Reshaping a Minibinder Against the Toxin RelE

A histidine on a helix of the addiction module toxin RelE lies against three side chains of the starting design, a minibinder of 71 residues.

Target sequence: MQIIPTKKFNDDVEFYIRKKKFLKIHADIKTVTDELEKGNFVGDRLEGLDLPENTAAYKVLVANSSANVGKSHGFRLIYYLAIADEIYLLAIYSKKDDIRVVSDKRIEQLIEILLRPEEE

Starting binder: SEERRDRAFDESERFLRELKEAVEEEIAAAGLSRRERARRRWMLYYVVQMAANPILLGLLREVEEEEAREQ

In silico complex, binder last:
Amino acid sequence: MQIIPTKKFNDDVEFYIRKKKFLKIHADIKTVTDELEKGNFVGDRLEGLDLPENTAAYKVLVANSSANVGKSHGFRLIYYLAIADEIYLLAIYSKKDDIRVVSDKRIEQLIEILLRPEEE
Amino acid sequence: SEERRDRAFDESERFLRELKEAVEEEIAAAGLSRRERARRRWMLYYVVQMAANPILLGLLREVEEEEAREQ
């Protein structure tokens, strides 16, 4: 499995480091990416999304160790299992940041952009 | 103090920018397709951000030690 953090995902991580000072976020993310590398698609598969056949999107609960909270009050990490054993990390948000919660429609938009060739 | 902590974040941000510039130079030299460049950029940006965090943590620890000595 090849794990690819997208631009949106990188921007989310930078926000949490700089603005929320969650400096341990990489270690928290590693708890998920270690499972993905083993082929364990942790989290809940998102239903009702308009996705290409034989692909899937997942939402996984992640502890926020910087804030000393467990999975239920920590981060939500959205990833996309694409064709060809590629996994794209689409977004990460804290449950406590209402404004940053990623909707199903936004997830579809992120995947659409991802499936398009990068322009110039 | 908040000012000293802000300077630590600013220093770490400058270091991160320098690493990202090095990533762009590497990608430009590599002869990659447009798609490969985008994927390589995303992956390397994540890695360099991870590298910058220990620096930030060290700087913040120094601020805490300096402020403790002033008490």

That histidine, His26, meets Tyr46, Gln49 and Met50 of the binder's second helix, which also reaches the target's strands at Ile4 and Glu86. The binder's first helix forms salt bridges with the target's Glu14 and Arg18. All structures and binding effects described here are computed, and none has been measured. Each mutant is made from, and compared with, the best design so far, called the parent.

1. E13Y+L16I+M50I scores far below the parent. In the parent, binder Glu13 forms a salt bridge with target Arg18, Leu16 grazes target Glu14, and Met50 rests on target His26. The mutant cannot be placed reliably, so its contacts are unknown. Losing the charge opposite Arg18 is a plausible cause, but the replacements cannot be separated.

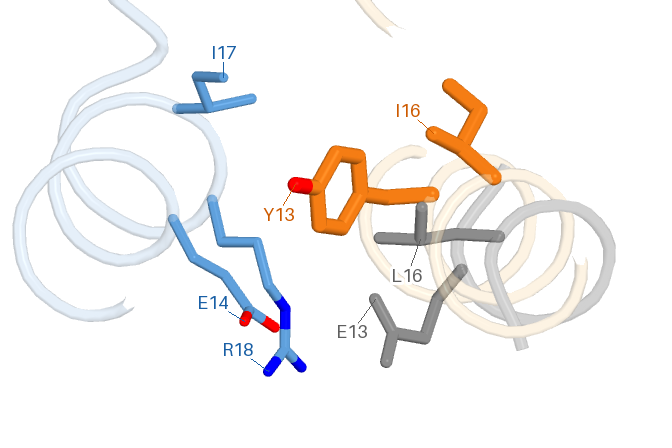
E13Y and L16I near target Glu14, Ile17 and Arg18, with old side chains gray, new ones orange and target residues blue. Only one of the repeated predictions is pictured each time, with dashes for its possible hydrogen bonds; the text counts only contacts that most of the models share.

2. With L16F+R39K+L57F, the design scores below the parent. Binder Phe16 gains packing against target Glu14, and Lys39 keeps the salt bridge to target Glu86, but Phe57 only brushes target Leu23, where leucine packs. Binder Glu13 and Phe9 also lose bonds to target Arg18, which may outweigh the gains.

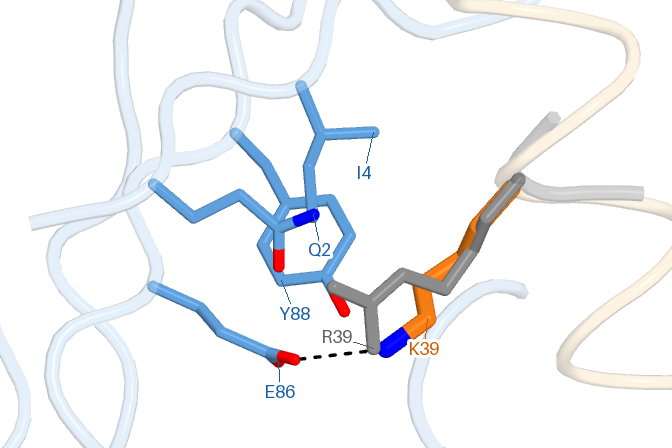
R39K beside target Gln2, Ile4, Glu86 and Tyr88.

3. The mutant D10E+K20Q scores below the parent. Two salt bridges disappear, from binder Asp10 to target Arg18 and from binder Lys20 to target Glu14, and neither new residue holds a lasting contact. Glutamine lacks the charge, while glutamate keeps it at a different reach, so conserving a charge need not conserve its pairing.

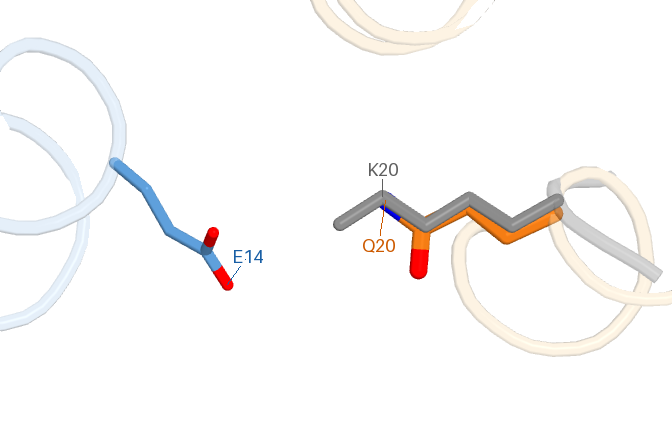
K20Q beside target Glu14.

4. L16W+R35K+L57F lands far below the parent. All three original binder residues touch the target only lightly, at its Glu14, Pro117 and Leu23 respectively. The mutant has no dependable bound arrangement. The large rings may crowd the edge of the interface, but there are no contacts to confirm this.

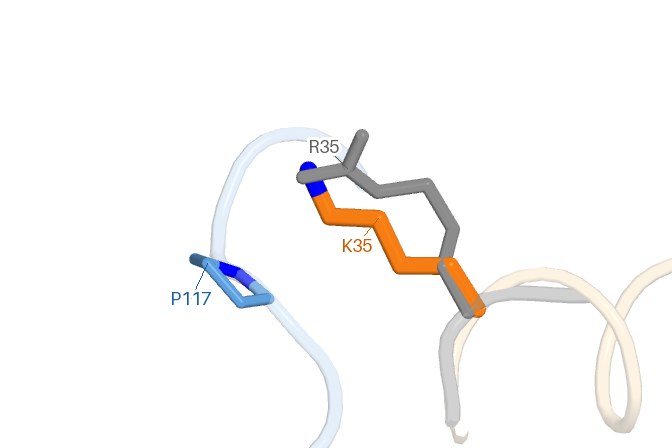
R35K near target Pro117, with the mutant laid onto the parent's pose.

5. For Y45R+Y46F+L56I, the score falls below the parent's. Binder Arg45 gains salt bridges to target Asp11 and Glu14. However, Phe46 loses the tyrosine's contact with target His26, Ile56 drifts out of touch, and binder Phe9 lets go of target Arg18 and Lys21. The new charge pairs apparently fail to compensate.

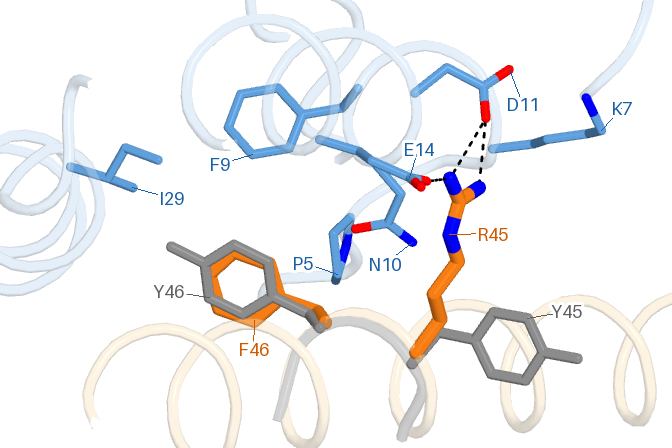
Y46F and Y45R among target Pro5, Lys7, Phe9, Asn10, Asp11, Glu14 and Ile29.

6. R39K+L57A scores above the parent and takes its place. Binder Lys39 trades arginine's hydrogen bond to target Gln2 for packing against target Ile4, keeping the salt bridge to Glu86. Ala57 gives up target Leu23. Meanwhile binder Met43 reaches target Pro5, and Tyr46 gains a backbone hydrogen bond with target Asn10, suggesting that the helix settles differently. Lys39 also appears in mutant 2, so it does not ensure a gain.

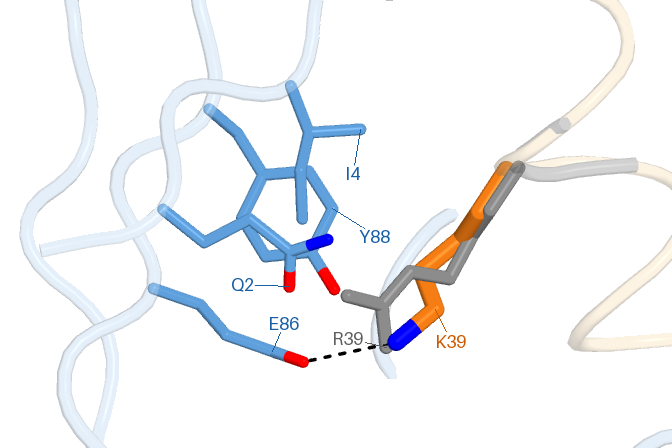
R39K with target Gln2, Ile4, Glu86 and Tyr88.

7. R34K+Q49F comes in below the new parent. Binder Lys34 still touches target Glu118 but lacks arginine's salt bridge. Where binder Gln49 lies against target Ile17 and His26, phenylalanine lies against Asn10 and Glu14 instead. The contacts just gained by binder Met43 and Tyr46 vanish too, perhaps because the ring shifts the helix.

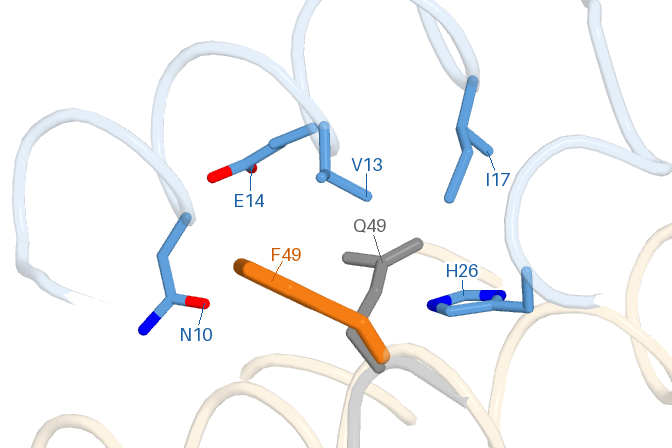
Q49F among target Asn10, Val13, Glu14, Ile17 and His26.

8. The combination E13D+W42F+L60Q scores far below the parent. Binder Asp13 keeps the salt bridge to target Arg18 but loses glutamate's packing. Phe42 still covers target Thr6 and Lys7 but no longer packs against Asn10, and Gln60 skims target Leu23 as leucine does. The shorter reach at position 13 may matter, though these modest changes hardly explain so large a drop.

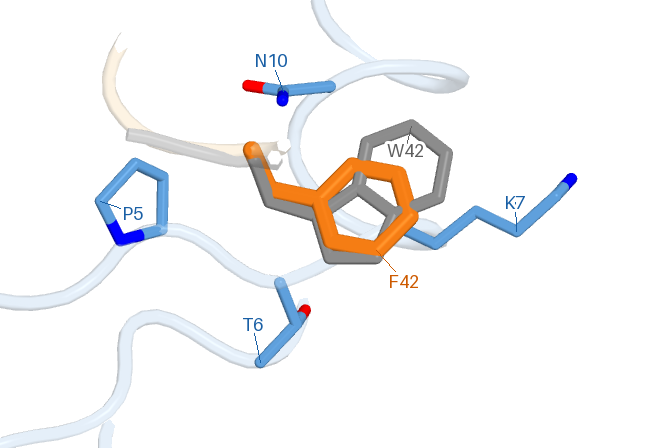
W42F beside target Pro5, Thr6, Lys7 and Asn10.

9. K39R+Y46K puts the score far below the parent's. No reliable complex emerges. Arg39 merely restores the starting residue, so suspicion falls on binder position 46, whose ring nestles among target Pro5, Phe9, His26 and Ile29. Lysine would bring a charge into this largely nonpolar pocket and fill it poorly.

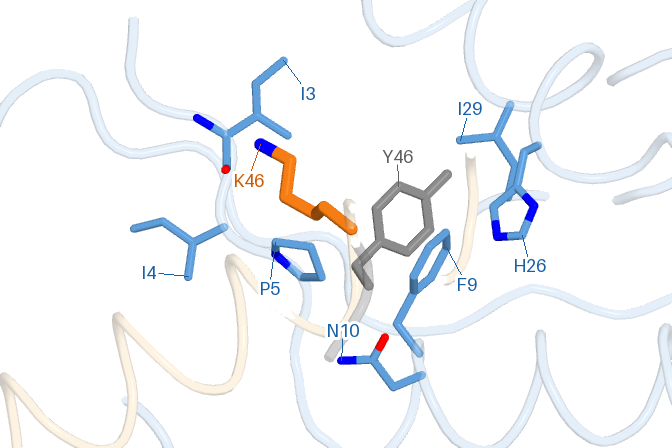
Y46K laid onto the parent's pose, near target Pro5, Phe9, Asn10, His26 and Ile29.

10. With F9Y+Y46F+Q49S, the mutant scores above the parent, and all three replacements carry forward. Binder Tyr9 stays against target Lys21 and adds a backbone hydrogen bond with Arg18. Phe46 loses a backbone bond with target Asn10 but keeps the whole pocket, including His26, unlike in mutant 5. Ser49 exchanges glutamine's packing for hydrogen bonds to target Glu14 and His26. Together, the new bonds may offset the lost salt bridge from binder Lys20 to target Glu14.

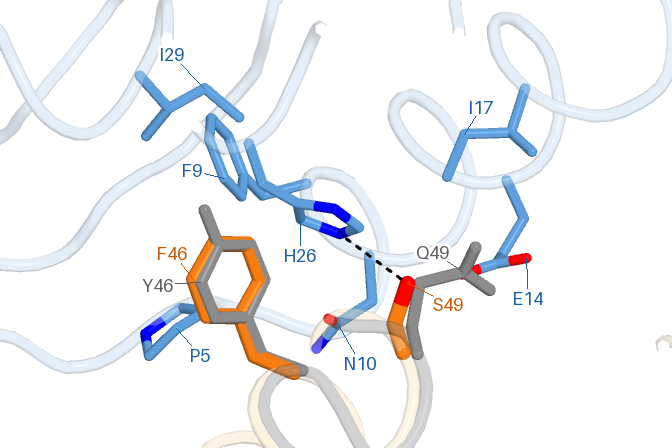
Y46F and Q49S among target Pro5, Phe9, Asn10, Glu14, Ile17, His26 and Ile29.

11. R35M+M43Y+S49P scores far below this parent. In the parent, binder Arg35 hydrogen-bonds to the backbone of target Leu114 and Arg116, Met43 covers target Ile4, and Ser49 bonds to target Glu14 and His26. Methionine and proline side chains cannot supply those bonds, and proline tends to break a helix. These are likely causes only, since the mutant's placement is uncertain.

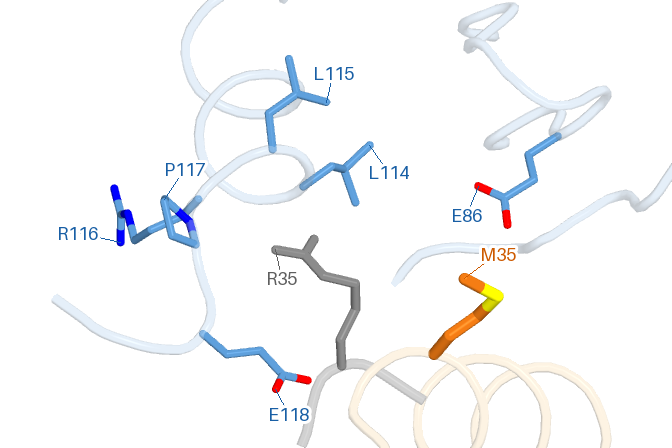
R35M laid onto the parent's pose, near target Glu86 and Leu114 through Glu118.

12. The pair Y9F+E13V drops far below the parent. Binder Tyr9 and Glu13 both engage target Arg18, whereas neither replacement stays in contact with the target, and binder Ser49 loses its bond to target Glu14. Earlier parents tolerate Phe9, so valine is the stronger suspect: it is short, uncharged and less suited to a helix.

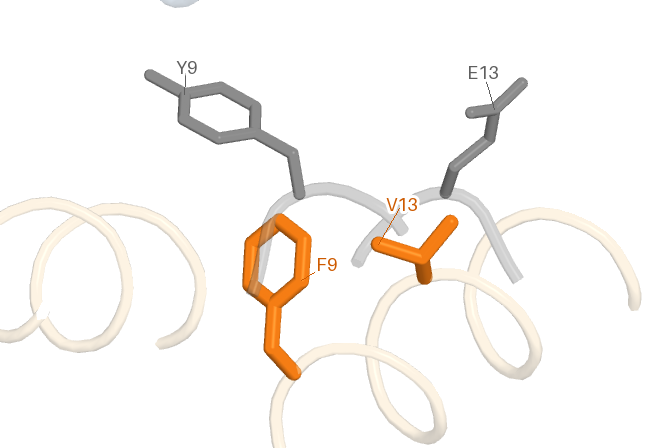
Y9F and E13V, with the parent laid onto the mutant's pose and no target residue close enough to draw.

13. W42G+A57I scores above the parent and succeeds it. Binder Gly42 gives up tryptophan's packing against target Thr6, Lys7 and Asn10 but retains the backbone hydrogen bond with Asn10. Ile57 just reaches target Leu23, while binder Leu16 now packs against target Glu14 and Arg34 bonds to the backbone of target Glu119. Removing the bulky ring may let the binder seat better, though neither replacement is tested alone.

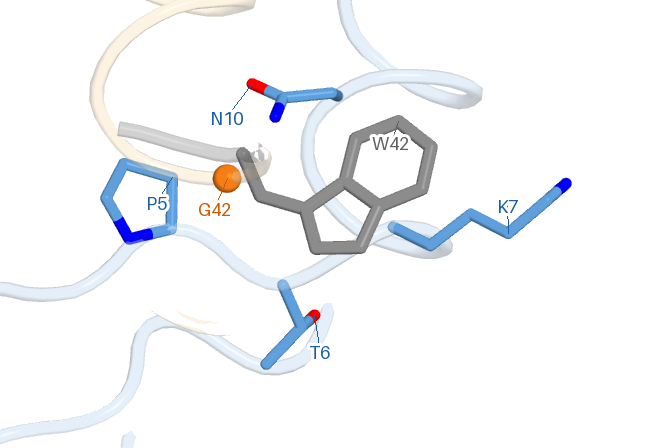
W42G beside target Pro5, Thr6, Lys7 and Asn10.

14. M43R+M50Q scores about level with the parent, which is retained. Binder Arg43 only skims the target from Gln2 to Pro5, where methionine packs against Ile4, and Gln50 takes over methionine's contact with target His26. Binder Arg35 loses its salt bridge to target Glu118. Both replaced positions seem to accept a long polar side chain.

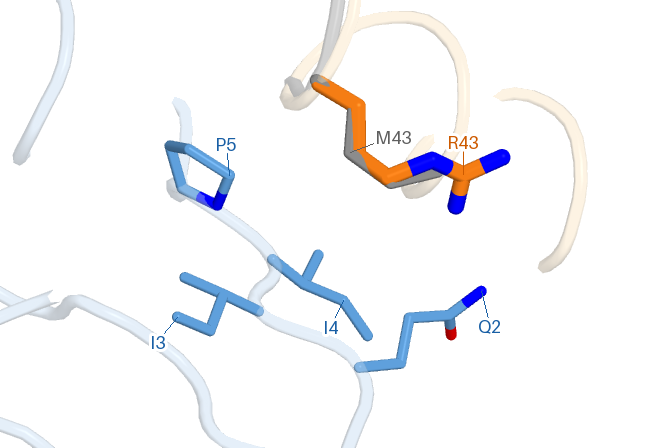
M43R along target Gln2, Ile3, Ile4 and Pro5.

15. R34A+M43R leaves the score essentially unchanged, so the parent stays. Binder Ala34 keeps a backbone hydrogen bond with target Glu118 but loses Glu119 and Glu120, and Arg43 bonds to the backbone of target Ile3. Binder Arg35 gains target Glu86 and Tyr88 while releasing Arg116, and Tyr9 loses its bond with target Arg18. Gains and losses appear to cancel.

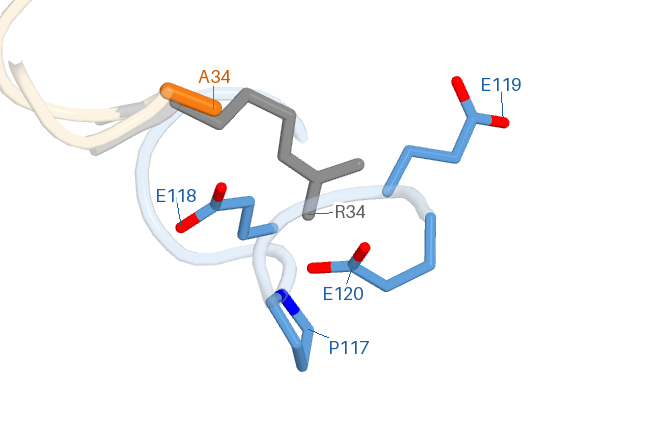
R34A beside target Pro117, Glu118, Glu119 and Glu120.

16. R34P+A38I+V47G scores on a par with the parent and is not carried forward. Binder Pro34 loses arginine's hold on the target's acidic tail, Ile38 grazes target Pro117, and position 47 has no lasting contact either way. Binder Arg35 also sheds hydrogen bonds to the tail, suggesting that these contacts contribute little.

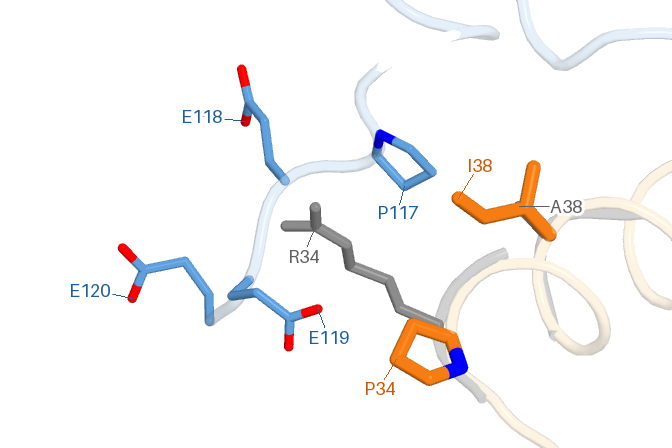
R34P and A38I beside target Pro117, Glu118, Glu119 and Glu120.

The best design is mutant 13, which differs from the start by F9Y+R39K+W42G+Y46F+Q49S+L57I. It scores far above the starting binder, and its interface is predicted with confidence.

Final binder: SEERRDRAYDESERFLRELKEAVEEEIAAAGLSRRERAKRRGMLYFVVSMAANPILIGLLREVEEEEAREQ

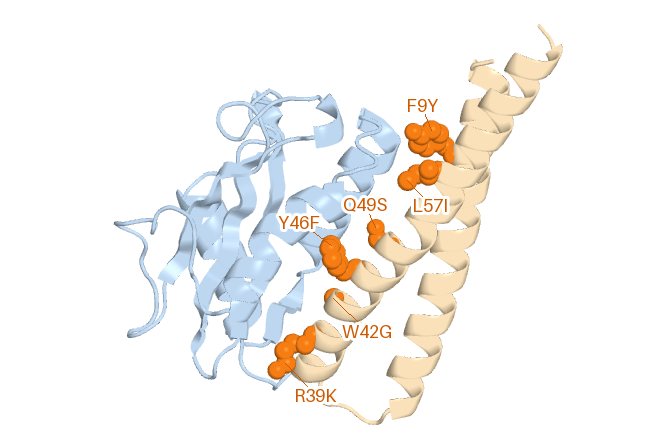
The final complex, with the target pale blue, the binder pale orange and side chains that differ from the start as orange spheres.

The predictions favor an aromatic ring at binder position 46, phenylalanine or tyrosine, in the pocket formed by target Pro5, Phe9, His26 and Ile29. Along the same helix, the preferred combination has a small hydrogen-bonding residue at 49 for target Glu14 and His26, glycine at 42 beside target Asn10, and lysine at 39 for target Glu86 and Ile4. On the first helix, it has tyrosine at 9 and glutamate at 13 around target Arg18. Every mutant that replaces binder Glu13 scores far below its parent.

Binder positions 34, 43 and 50 appear more forgiving, and extra salt bridges do not by themselves ensure stronger predicted binding. The predictions disfavor designs with a charge at 46, proline or a bulky ring at 49, or large aromatics at both 16 and 57. Because every mutant carries several replacements, each preference is an inference about a residue in the company of its neighbors.